# Mutations in a minibinder against NADH dehydrogenase [ubiquinone] 1 alpha subcomplex subunit 2

The target is NADH dehydrogenase [ubiquinone] 1 alpha subcomplex subunit 2 from Obtectomera.

Target sequence: MSVRLGGALKELRIHLCQTSKQSAGVREFIQKNYVNIKKENPNFPILIRECSGIQPRVWARYDKGVESSTPLTNLGANDVLSAIKQLIK

Starting binder sequence: GIPLSERDLDLLWRLWQFAREEYKKNEGNPAFSAGSPSEVAERILEEFAKKNGLSEKDIEIGKHFATLIYELDMPMPKETFINMIRQAAQ

A model of the two together, with the target as the first chain:
């Protein structure tokens, strides 16, 4: 199933740690899915940002600066995809 | 798809390494990140192009991937990065 981004949703930002076990699923998710999602949504900003020691999280930014987020800690890659889809519903 | 030689892939790897170093040098500098992601990516590419004497063909290749290079700020092995570029070029 494709991931369609846009409309009121303006940006996704994914934070992760490159070394921690807690972010392993997020790292796998990015390696498997980031390129395909960008190809389906070429003009939509998806920022991938590593910070040592951080617990992984995805932030969704909407119109008027409204933001929501969900933790990705210890999720496997397929669960990361599901969590992002649920967040941006 | 975009045909990419091994030289083109090495160029994109070097551009990406340059971009990540620029991000580190400009941490906390709002002028660096001013504007849209594409505008930031293009400024980074312009600086890399001047520093390395890139041809117009090389600059066009860089432009195709500049947004990915700006957006993807996490460390990875060279071969992992190259595989992602090959996938993006398909």
């Amino acid at each position: 199933m494709s991931v369609r981004l846009g409309g009121a949703l303006k940006e996704l930002r994914i934070h992760l740690c490159q070394t921690s076990k807690q972010s392993a699923g997020v790292r796998e998710f990015i390696q498997k899915n980031y390129v395909n999602i960008k190809k389906e949504n070429p003009n939509f900003p998806i920022l991938i940002r590593e910070c040592s020691g951080i617990q992984p999280r995805v932030w969704a930014r909407y119109d008027k600066g409204v933001e929501s987020s969900t933790p990705l800690t210890n999720l496997g890659a397929n669960d990361v995809l599901s969590a992002i889809k649920q967040l941006i519903k | 798809g975009i045909p990419l030689s091994e030289r083109d892939l090495d160029l994109l790897w070097r551009l990406w390494q340059f971009a990540r170093e620029e991000y580190k040098k400009n941490e906390g500098n709002p002028a660096f990140s001013a504007g849209s992601p594409s505008e930031v990516a293009e400024r980074i590419l312009e600086e890399f192009a001047k520093k390395n004497g890139l041809s117009e063909k090389d600059i066009e290749i860089g432009k195709h991937f500049a947004t990915l290079i700006y957006e993807l700020d996490m460390p990875m092995p060279k071969e992992t990065f190259i595989n992602m570029i090959r996938q993006a070029a398909q």

All structures and effects on binding described here are computed predictions, and none has been measured.

## 1. Leu72Ile + Gln87Leu

The starting binder is the first reference, the best design so far against which a candidate is compared. Its loop residue Leu72 rests on target Ile48, while Gln87 in helix 4 touches target Val35 and hydrogen-bonds to Asn36 and, through its backbone, Lys39.

Predicted affinity is about the same, and the reference stands. Ile72 contacts target Tyr34 instead, and Leu87 loses the Asn36 bond. That exchange appears tolerable, although opposing effects could cancel.

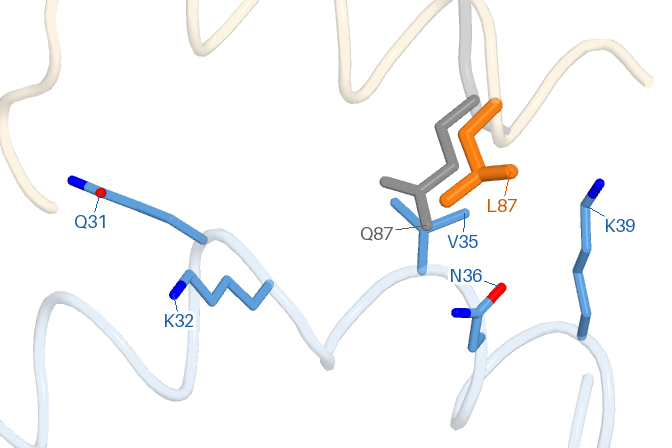
Gln87Leu near target Gln31, Val35, Asn36 and Lys39, with the old side chain gray, the new one orange and target residues blue. Dashes in these pictures mark polar contacts in a single prediction; the text follows the consensus of the predictions, so the two can differ.

## 2. Glu71His + Ala88Pro

Binder Glu71, in helix 3, forms a salt bridge with target Lys38 and hydrogen-bonds to Tyr34 and the Ile46 backbone. It also lies against Pro45, Ile46 and Leu47, and its backbone bonds to Ile48 and Arg49. Binder Ala88, in helix 4, only grazes target Val35 and Lys39.

The pair is expected to hurt badly and is dropped. No reliable complex is modelled. Histidine lacks the negative charge that suits target Lys38, and proline may distort helix 4, so either could be responsible.

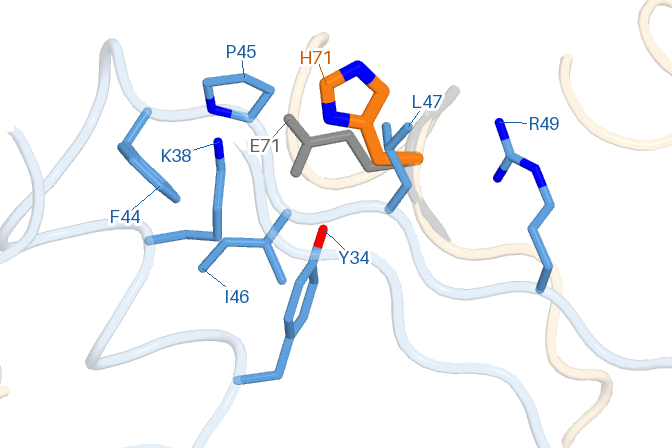
Glu71His beside target Tyr34, Lys38, Ile46 and Arg49.

## 3. Pro3Glu + Phe18Tyr

Neither binder Pro3, in the N-terminal loop, nor Phe18, in helix 1, makes consistent contact with the target.

Predicted affinity is higher, and this candidate becomes the reference. The new residues also stay off the interface, but binder Tyr23 now touches and hydrogen-bonds to target Arg49, and binder Pro37 meets target Pro45. An indirect adjustment of the binder's helices is plausible, though neither mutation can be credited alone.

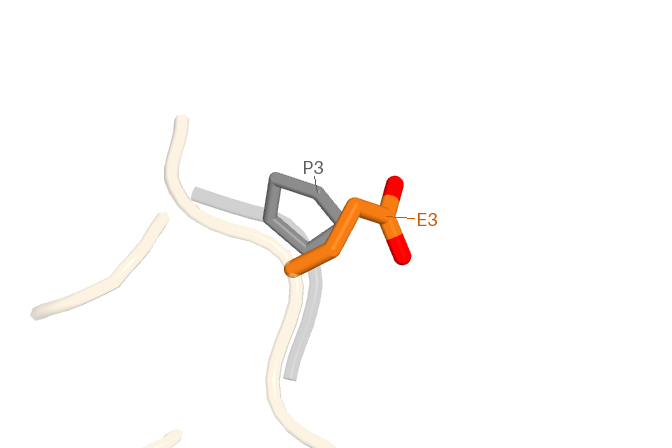
Pro3Glu, with no target residue near enough to draw.

## 4. Leu68Glu + Met84Glu

Binder Leu68 in helix 3 and Met84 in helix 4 both lie against target Tyr34, and Met84 also touches Val35.

Predicted affinity is far lower, so the reference is kept. The candidate has no dependable bound arrangement. Two carboxylates now replace nonpolar side chains on a largely hydrophobic patch, where shedding their water is probably costly.

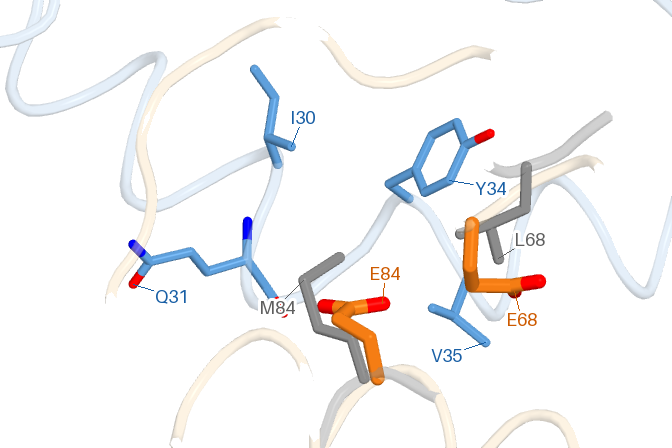
Leu68Glu + Met84Glu, overlaid on the reference pose, near target Ile30, Gln31, Tyr34 and Val35.

## 5. Tyr70Leu + Glu71Ala

In helix 3, the backbone of binder Tyr70 hydrogen-bonds to target Arg49. Its neighbor Glu71 links target Tyr34, Lys38 and the strand around Ile46.

These mutations are expected to hurt severely and are not retained. Leu70 has no lasting contact, and Ala71 keeps only its contact with target Leu47 and its backbone bond to Ile48. Binder Tyr23 also loses its bond to target Arg49. New contacts from binder Leu68 and Leu72 apparently cannot replace these polar interactions.

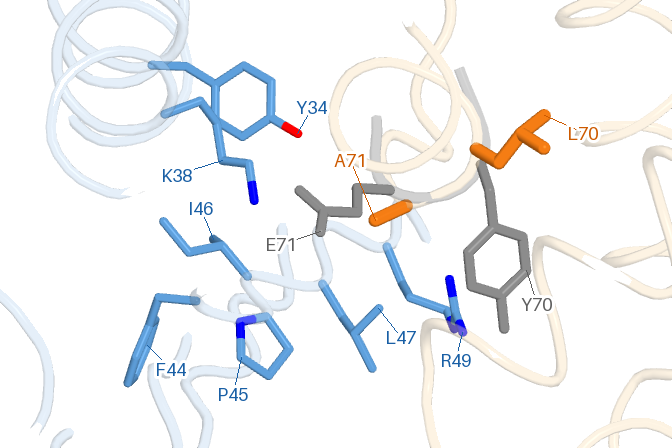
Tyr70Leu + Glu71Ala near target Tyr34, Lys38, Leu47 and Arg49.

## 6. Glu71Asn + Met84Ala

Binder Glu71 pairs with target Lys38 and Tyr34, while Met84 covers target Tyr34 and Val35.

A large drop in predicted affinity leaves the reference in place. The model cannot position this candidate with confidence. Asparagine can form hydrogen bonds but is shorter than glutamate and uncharged, and alanine removes most of the methionine's nonpolar surface. The two may weaken the hold on target Tyr34 from both sides.

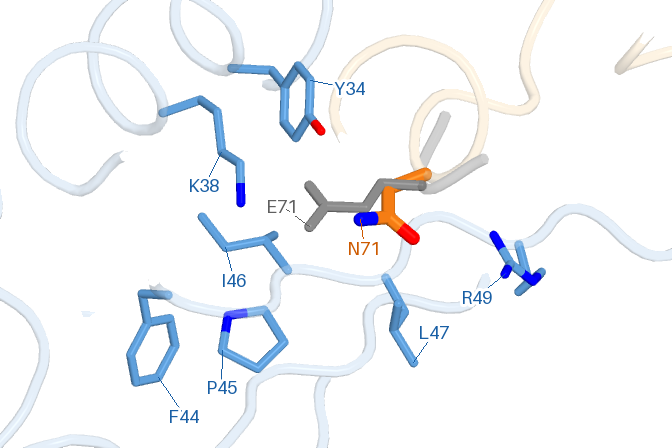
Glu71Asn beside target Tyr34, Lys38 and Ile46.

## 7. Pro37Ile + Asp73Pro

Binder Pro37, in helix 2, touches target Pro45. Loop residue Asp73 lies against target Arg49 and forms backbone-to-backbone hydrogen bonds with Ile48 and Glu50.

The candidate is set aside because its predicted affinity is much lower. No trustworthy complex emerges. Proline has no amide hydrogen to donate and restricts the backbone, so Pro73 probably disrupts pairing with the target strand. A contribution from Ile37 cannot be excluded.

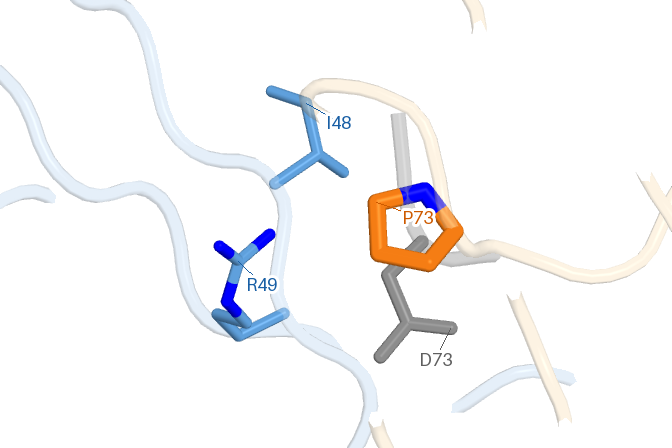
Asp73Pro next to target Ile48 and Arg49.

## 8. Glu71Arg + Pro75Asp

Binder Glu71 supplies the negative partner for target Lys38, and loop residue Pro75 sits against target Gln18 and Glu50.

This combination is expected to hurt and is not carried forward. Arg71 retains only the contact with target Leu47 and the backbone bond to Ile48. Asp75 bonds to target Glu50 through its backbone but brings two negative charges together. Both charge changes look unsuitable, perhaps partly offset by a new salt bridge from binder Glu27 to target Arg49.

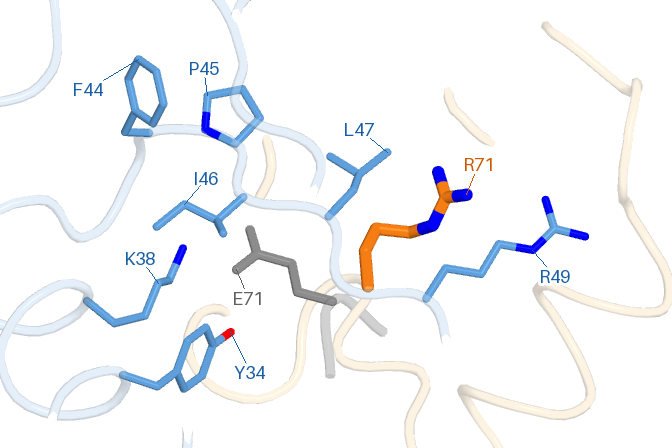
Glu71Arg near target Tyr34, Lys38, Leu47 and Arg49.

## 9. Ala88Val

Binder Ala88, near the end of helix 4, makes only glancing contact with target Val35 and Lys39.

Predicted affinity falls sharply, and the reference is unchanged. Val88 does settle against target Val35, but binder Glu71 packs less against target Lys38 and binder Met74 leaves target Leu16. The branched side chain may shift the binder or suit the helix poorly. These modest contact changes do not fully explain so large an effect.

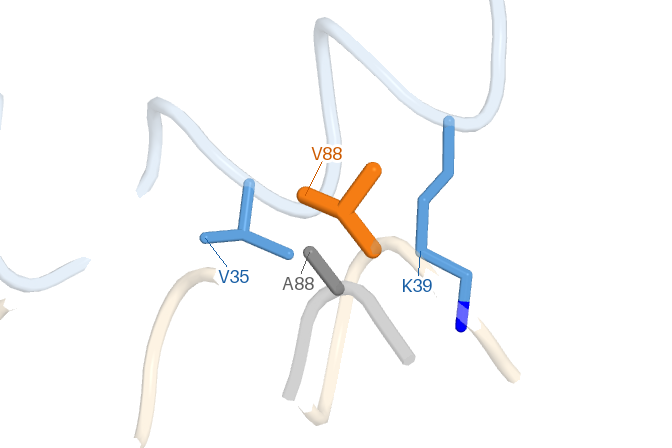
Ala88Val beside target Val35 and Lys39.

## 10. Tyr23Glu

Binder Tyr23, in helix 1, lies against target Arg49 and hydrogen-bonds to it.

The mutation is expected to help, and the candidate becomes the reference. Glu23 forms a salt bridge with target Arg49, and this charge pairing is the likely source of the gain. Elsewhere, binder Leu72 adds a contact with target Tyr34, while binder Glu71 packs less against target Lys38 but keeps their salt bridge.

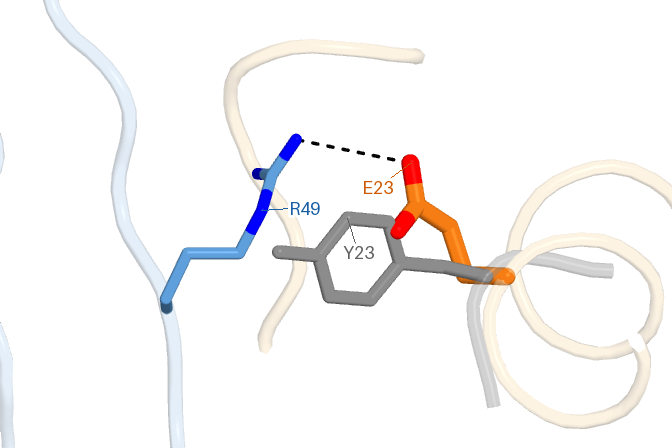
Tyr23Glu next to target Arg49.

## 11. Glu71Val + Thr80Tyr

Binder Glu71 holds its polar network with target Tyr34, Lys38 and Ile46. Thr80, in helix 4, just brushes target Gln31.

With predicted affinity far lower, neither mutation is kept. The binding mode is too uncertain to assign contacts. Valine cannot form the glutamate's salt bridge or side-chain hydrogen bonds, which is a plausible cause, although the bulky Tyr80 could also crowd the target helix.

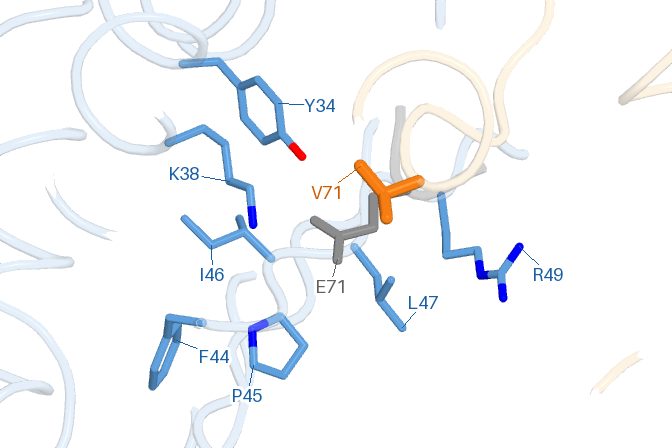
Glu71Val near target Tyr34, Lys38 and Ile46.

## 12. Leu72Ile + Met84Asn

Binder Leu72 now touches both target Tyr34 and Ile48, and binder Met84 touches target Tyr34 and Val35.

The changes are expected to hurt greatly, so the reference stays. Ile72 preserves both contacts, but Asn84 reaches only target Val35. Binder Glu71 also loses target Pro45 and its bond to the Ile46 backbone. Since Leu72Ile was tolerated in candidate 1, the shorter, polar Asn84 is the likelier cause, though it is not tested alone.

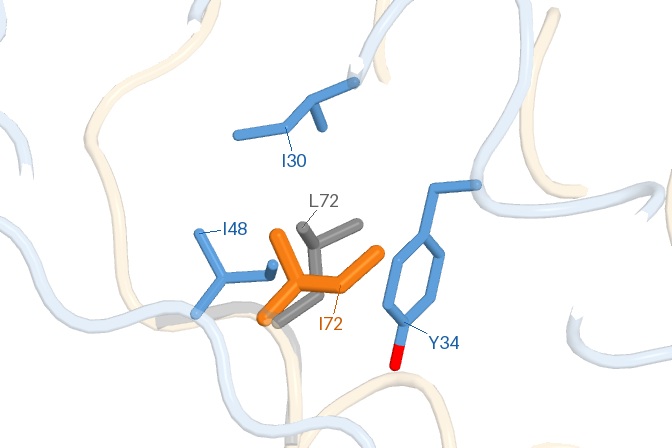
Leu72Ile among target Ile30, Tyr34 and Ile48.

## 13. Ile82Leu

Binder Ile82 lies in helix 4 and has no regular partner on the target.

Predicted affinity is essentially unchanged, and the mutation is not adopted. Leu82 likewise stays clear of the target, although binder Met74 picks up a contact with target Glu50. Exchanging similar hydrophobic residues away from the interface probably disturbs little.

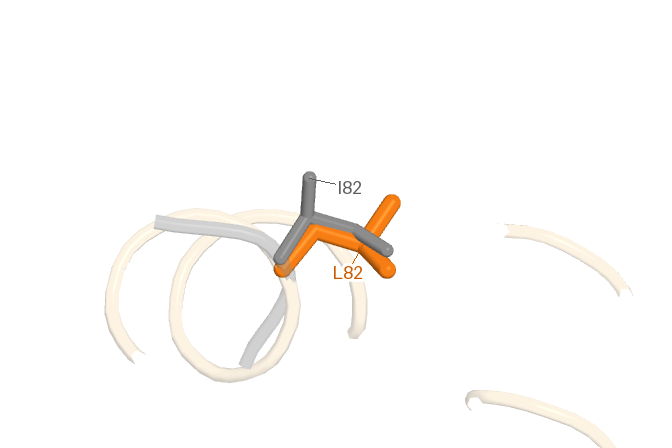
Ile82Leu, with no target residue within drawing range.

## 14. Tyr18Phe + Glu23Tyr

These mutations restore two starting residues in binder helix 1. Tyr18 has no persistent target contact, whereas Glu23 pairs with target Arg49.

The reversal is expected to hurt, and the reference keeps Tyr18 and Glu23. Neither Phe18 nor Tyr23 engages the target steadily, and binder Leu72 loses target Tyr34. Removal of the salt bridge is the simplest explanation, in agreement with candidate 10, but position 18 may contribute indirectly.

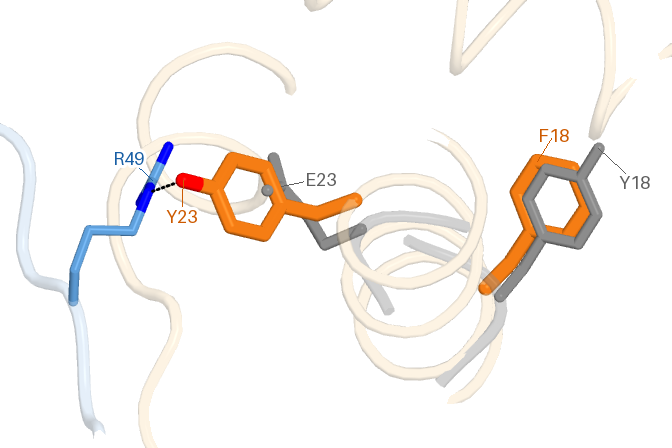
Tyr18Phe + Glu23Tyr, shown with target Arg49.

## 15. His64Glu

Binder His64, in helix 3, makes no sustained contact with the target.

This mutation is expected to make little difference, and the reference is retained. Glu64 finds no target partner either. Added negative charge seems to offer little when it does not reach a basic target residue.

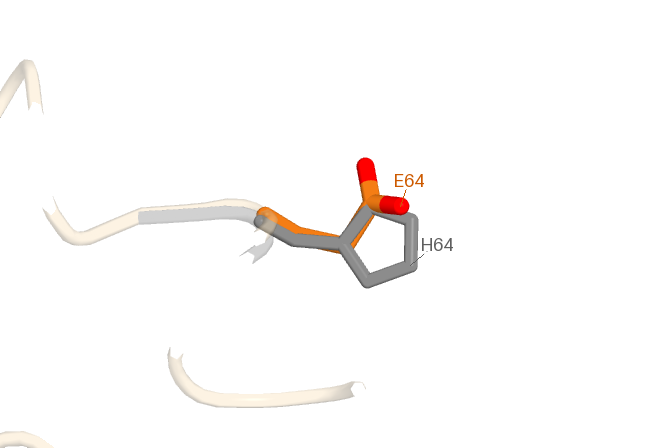
His64Glu, with no target residue close enough to show.

## 16. Leu68Asn + Leu72Gln

Binder Leu68 touches target Tyr34 only lightly in this reference, while Leu72 spans target Tyr34 and Ile48.

Predicted affinity is much lower, and the candidate is discarded. Its placement on the target is unreliable. Polar amides are probably poor replacements for leucines facing aromatic and aliphatic side chains, and they may also loosen the binder's own packing.

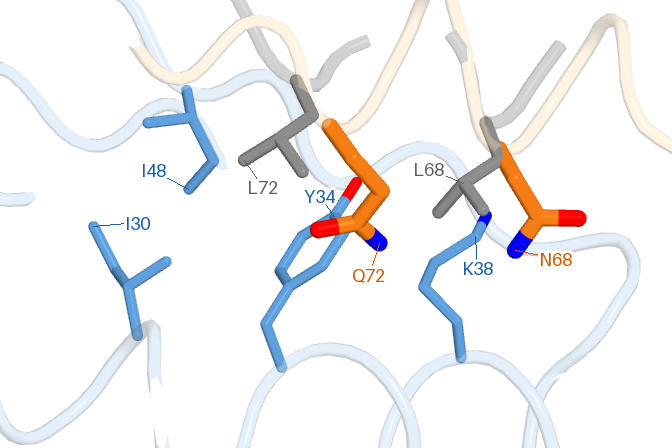
Leu68Asn + Leu72Gln, superimposed on the reference pose, near target Ile30, Tyr34, Lys38 and Ile48.

## 17. Trp16His + Met76Leu

Binder Trp16 is in helix 1, and Met76 is in the loop before helix 4. Neither touches the target consistently.

Together they are expected to help, making this candidate the reference. His16 remains off the interface, and Leu76 only skims target Gln31. The contacts do not explain the gain, which might arise within the binder and cannot be assigned to one mutation.

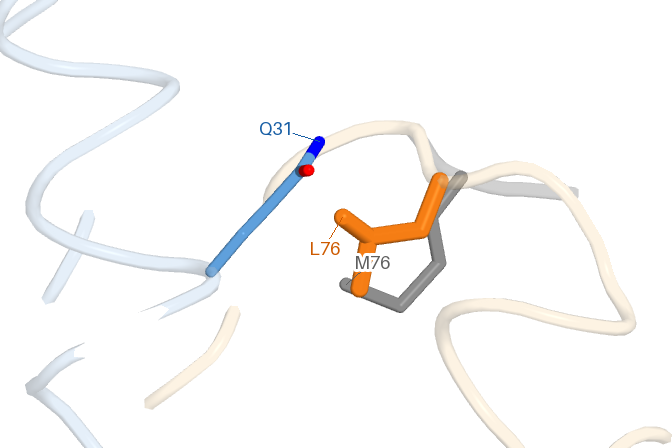
Met76Leu near target Gln31.

## 18. Glu23Trp + Met74Val

Binder Glu23 forms the salt bridge with target Arg49. Loop residue Met74 reaches into a hydrophobic cluster of target Leu16, Ile30 and Ile48.

Predicted affinity is far lower, and both mutations are dropped. Trp23 lies against target Arg49 without pairing its charge, and Val74 touches only target Ile48. Valine seems too short to fill the site, and both losses probably matter.

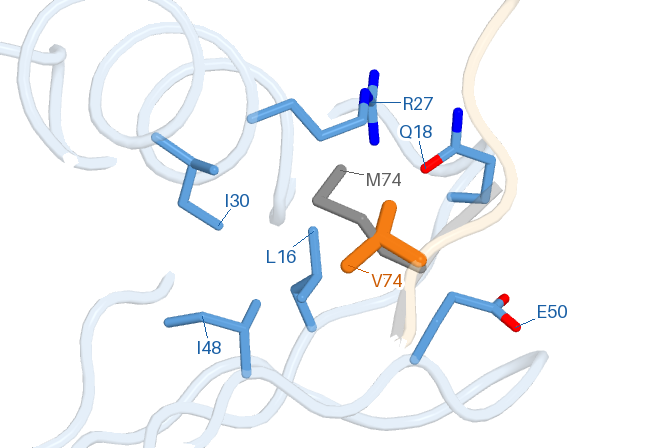
Met74Val among target Leu16, Ile30, Ile48 and Glu50.

## 19. Glu71Asp + Met74Ile

Binder Glu71 bridges target Tyr34, Lys38 and the nearby strand, while Met74 contacts target Leu16, Ile30 and Ile48.

Though conservative, the pair is expected to hurt considerably, and the reference holds. Asp71 keeps the salt bridge to target Lys38 but loses Tyr34 and Pro45. Ile74 gives up target Leu16 and adds Arg49 and Glu50. Binder Asp73 gains a salt bridge to target Arg49 but loses its backbone bond to Glu50. Side-chain reach and shape appear to matter even when charge and hydrophobicity are preserved.

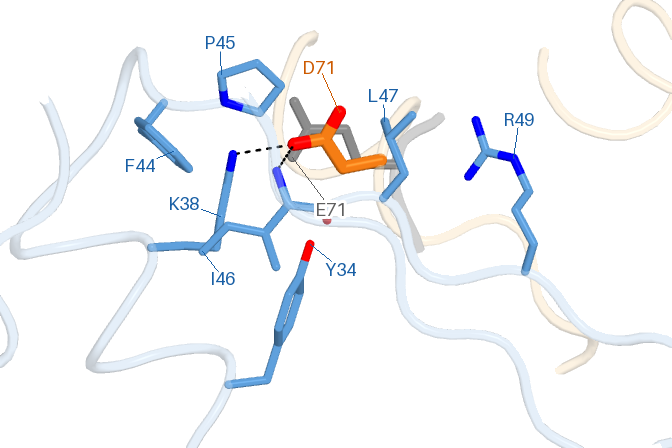
Glu71Asp beside target Tyr34, Lys38, Pro45 and Ile46.

## Final design and target preferences

The best design is candidate 17, which carries Pro3Glu + Trp16His + Phe18Tyr + Tyr23Glu + Met76Leu. Its predicted affinity is far higher than that of the starting binder, and its interface is modelled with confidence.

Final binder sequence: GIELSERDLDLLWRLHQYAREEEKKNEGNPAFSAGSPSEVAERILEEFAKKNGLSEKDIEIGKHFATLIYELDMPLPKETFINMIRQAAQ

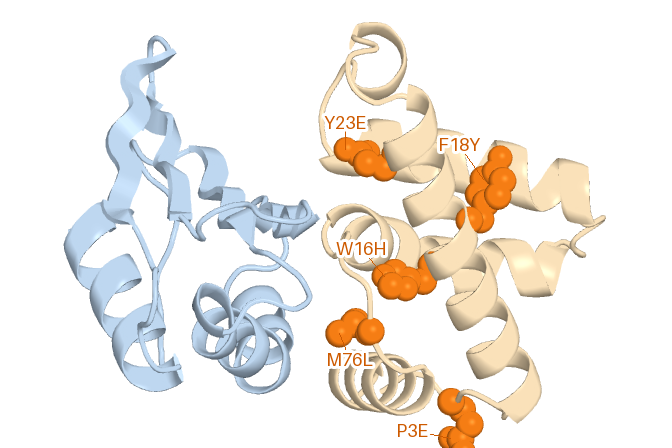
The final complex, with the target pale blue, the binder pale orange and side chains that differ from the start as orange spheres.

The predictions favor a binder whose residues 71 to 73 pair backbone to backbone with the target strand at Ile48 and Glu50. Glutamate is preferred at binder position 71, where it reaches target Tyr34, Lys38 and the Ile46 backbone together. Every replacement lowers predicted affinity, although each comes with a second mutation. Glutamate at binder position 23, opposite target Arg49, has the support of a single mutation.

Around these polar contacts, the models favor nonpolar side chains: a long, unbranched Met74 against target Leu16, Ile30 and Ile48, leucine or isoleucine at 72, and Leu68 and Met84 at target Tyr34, with Met84 also covering Val35. Binder position 88 is best left as alanine, while 64, 82 and apparently 87 tolerate the changes tried.

The predictions argue against polar or charged groups on the hydrophobic patches, proline in the strand-pairing loop, valine at binder position 88, and charges that match those of target Lys38 or Glu50 nearby.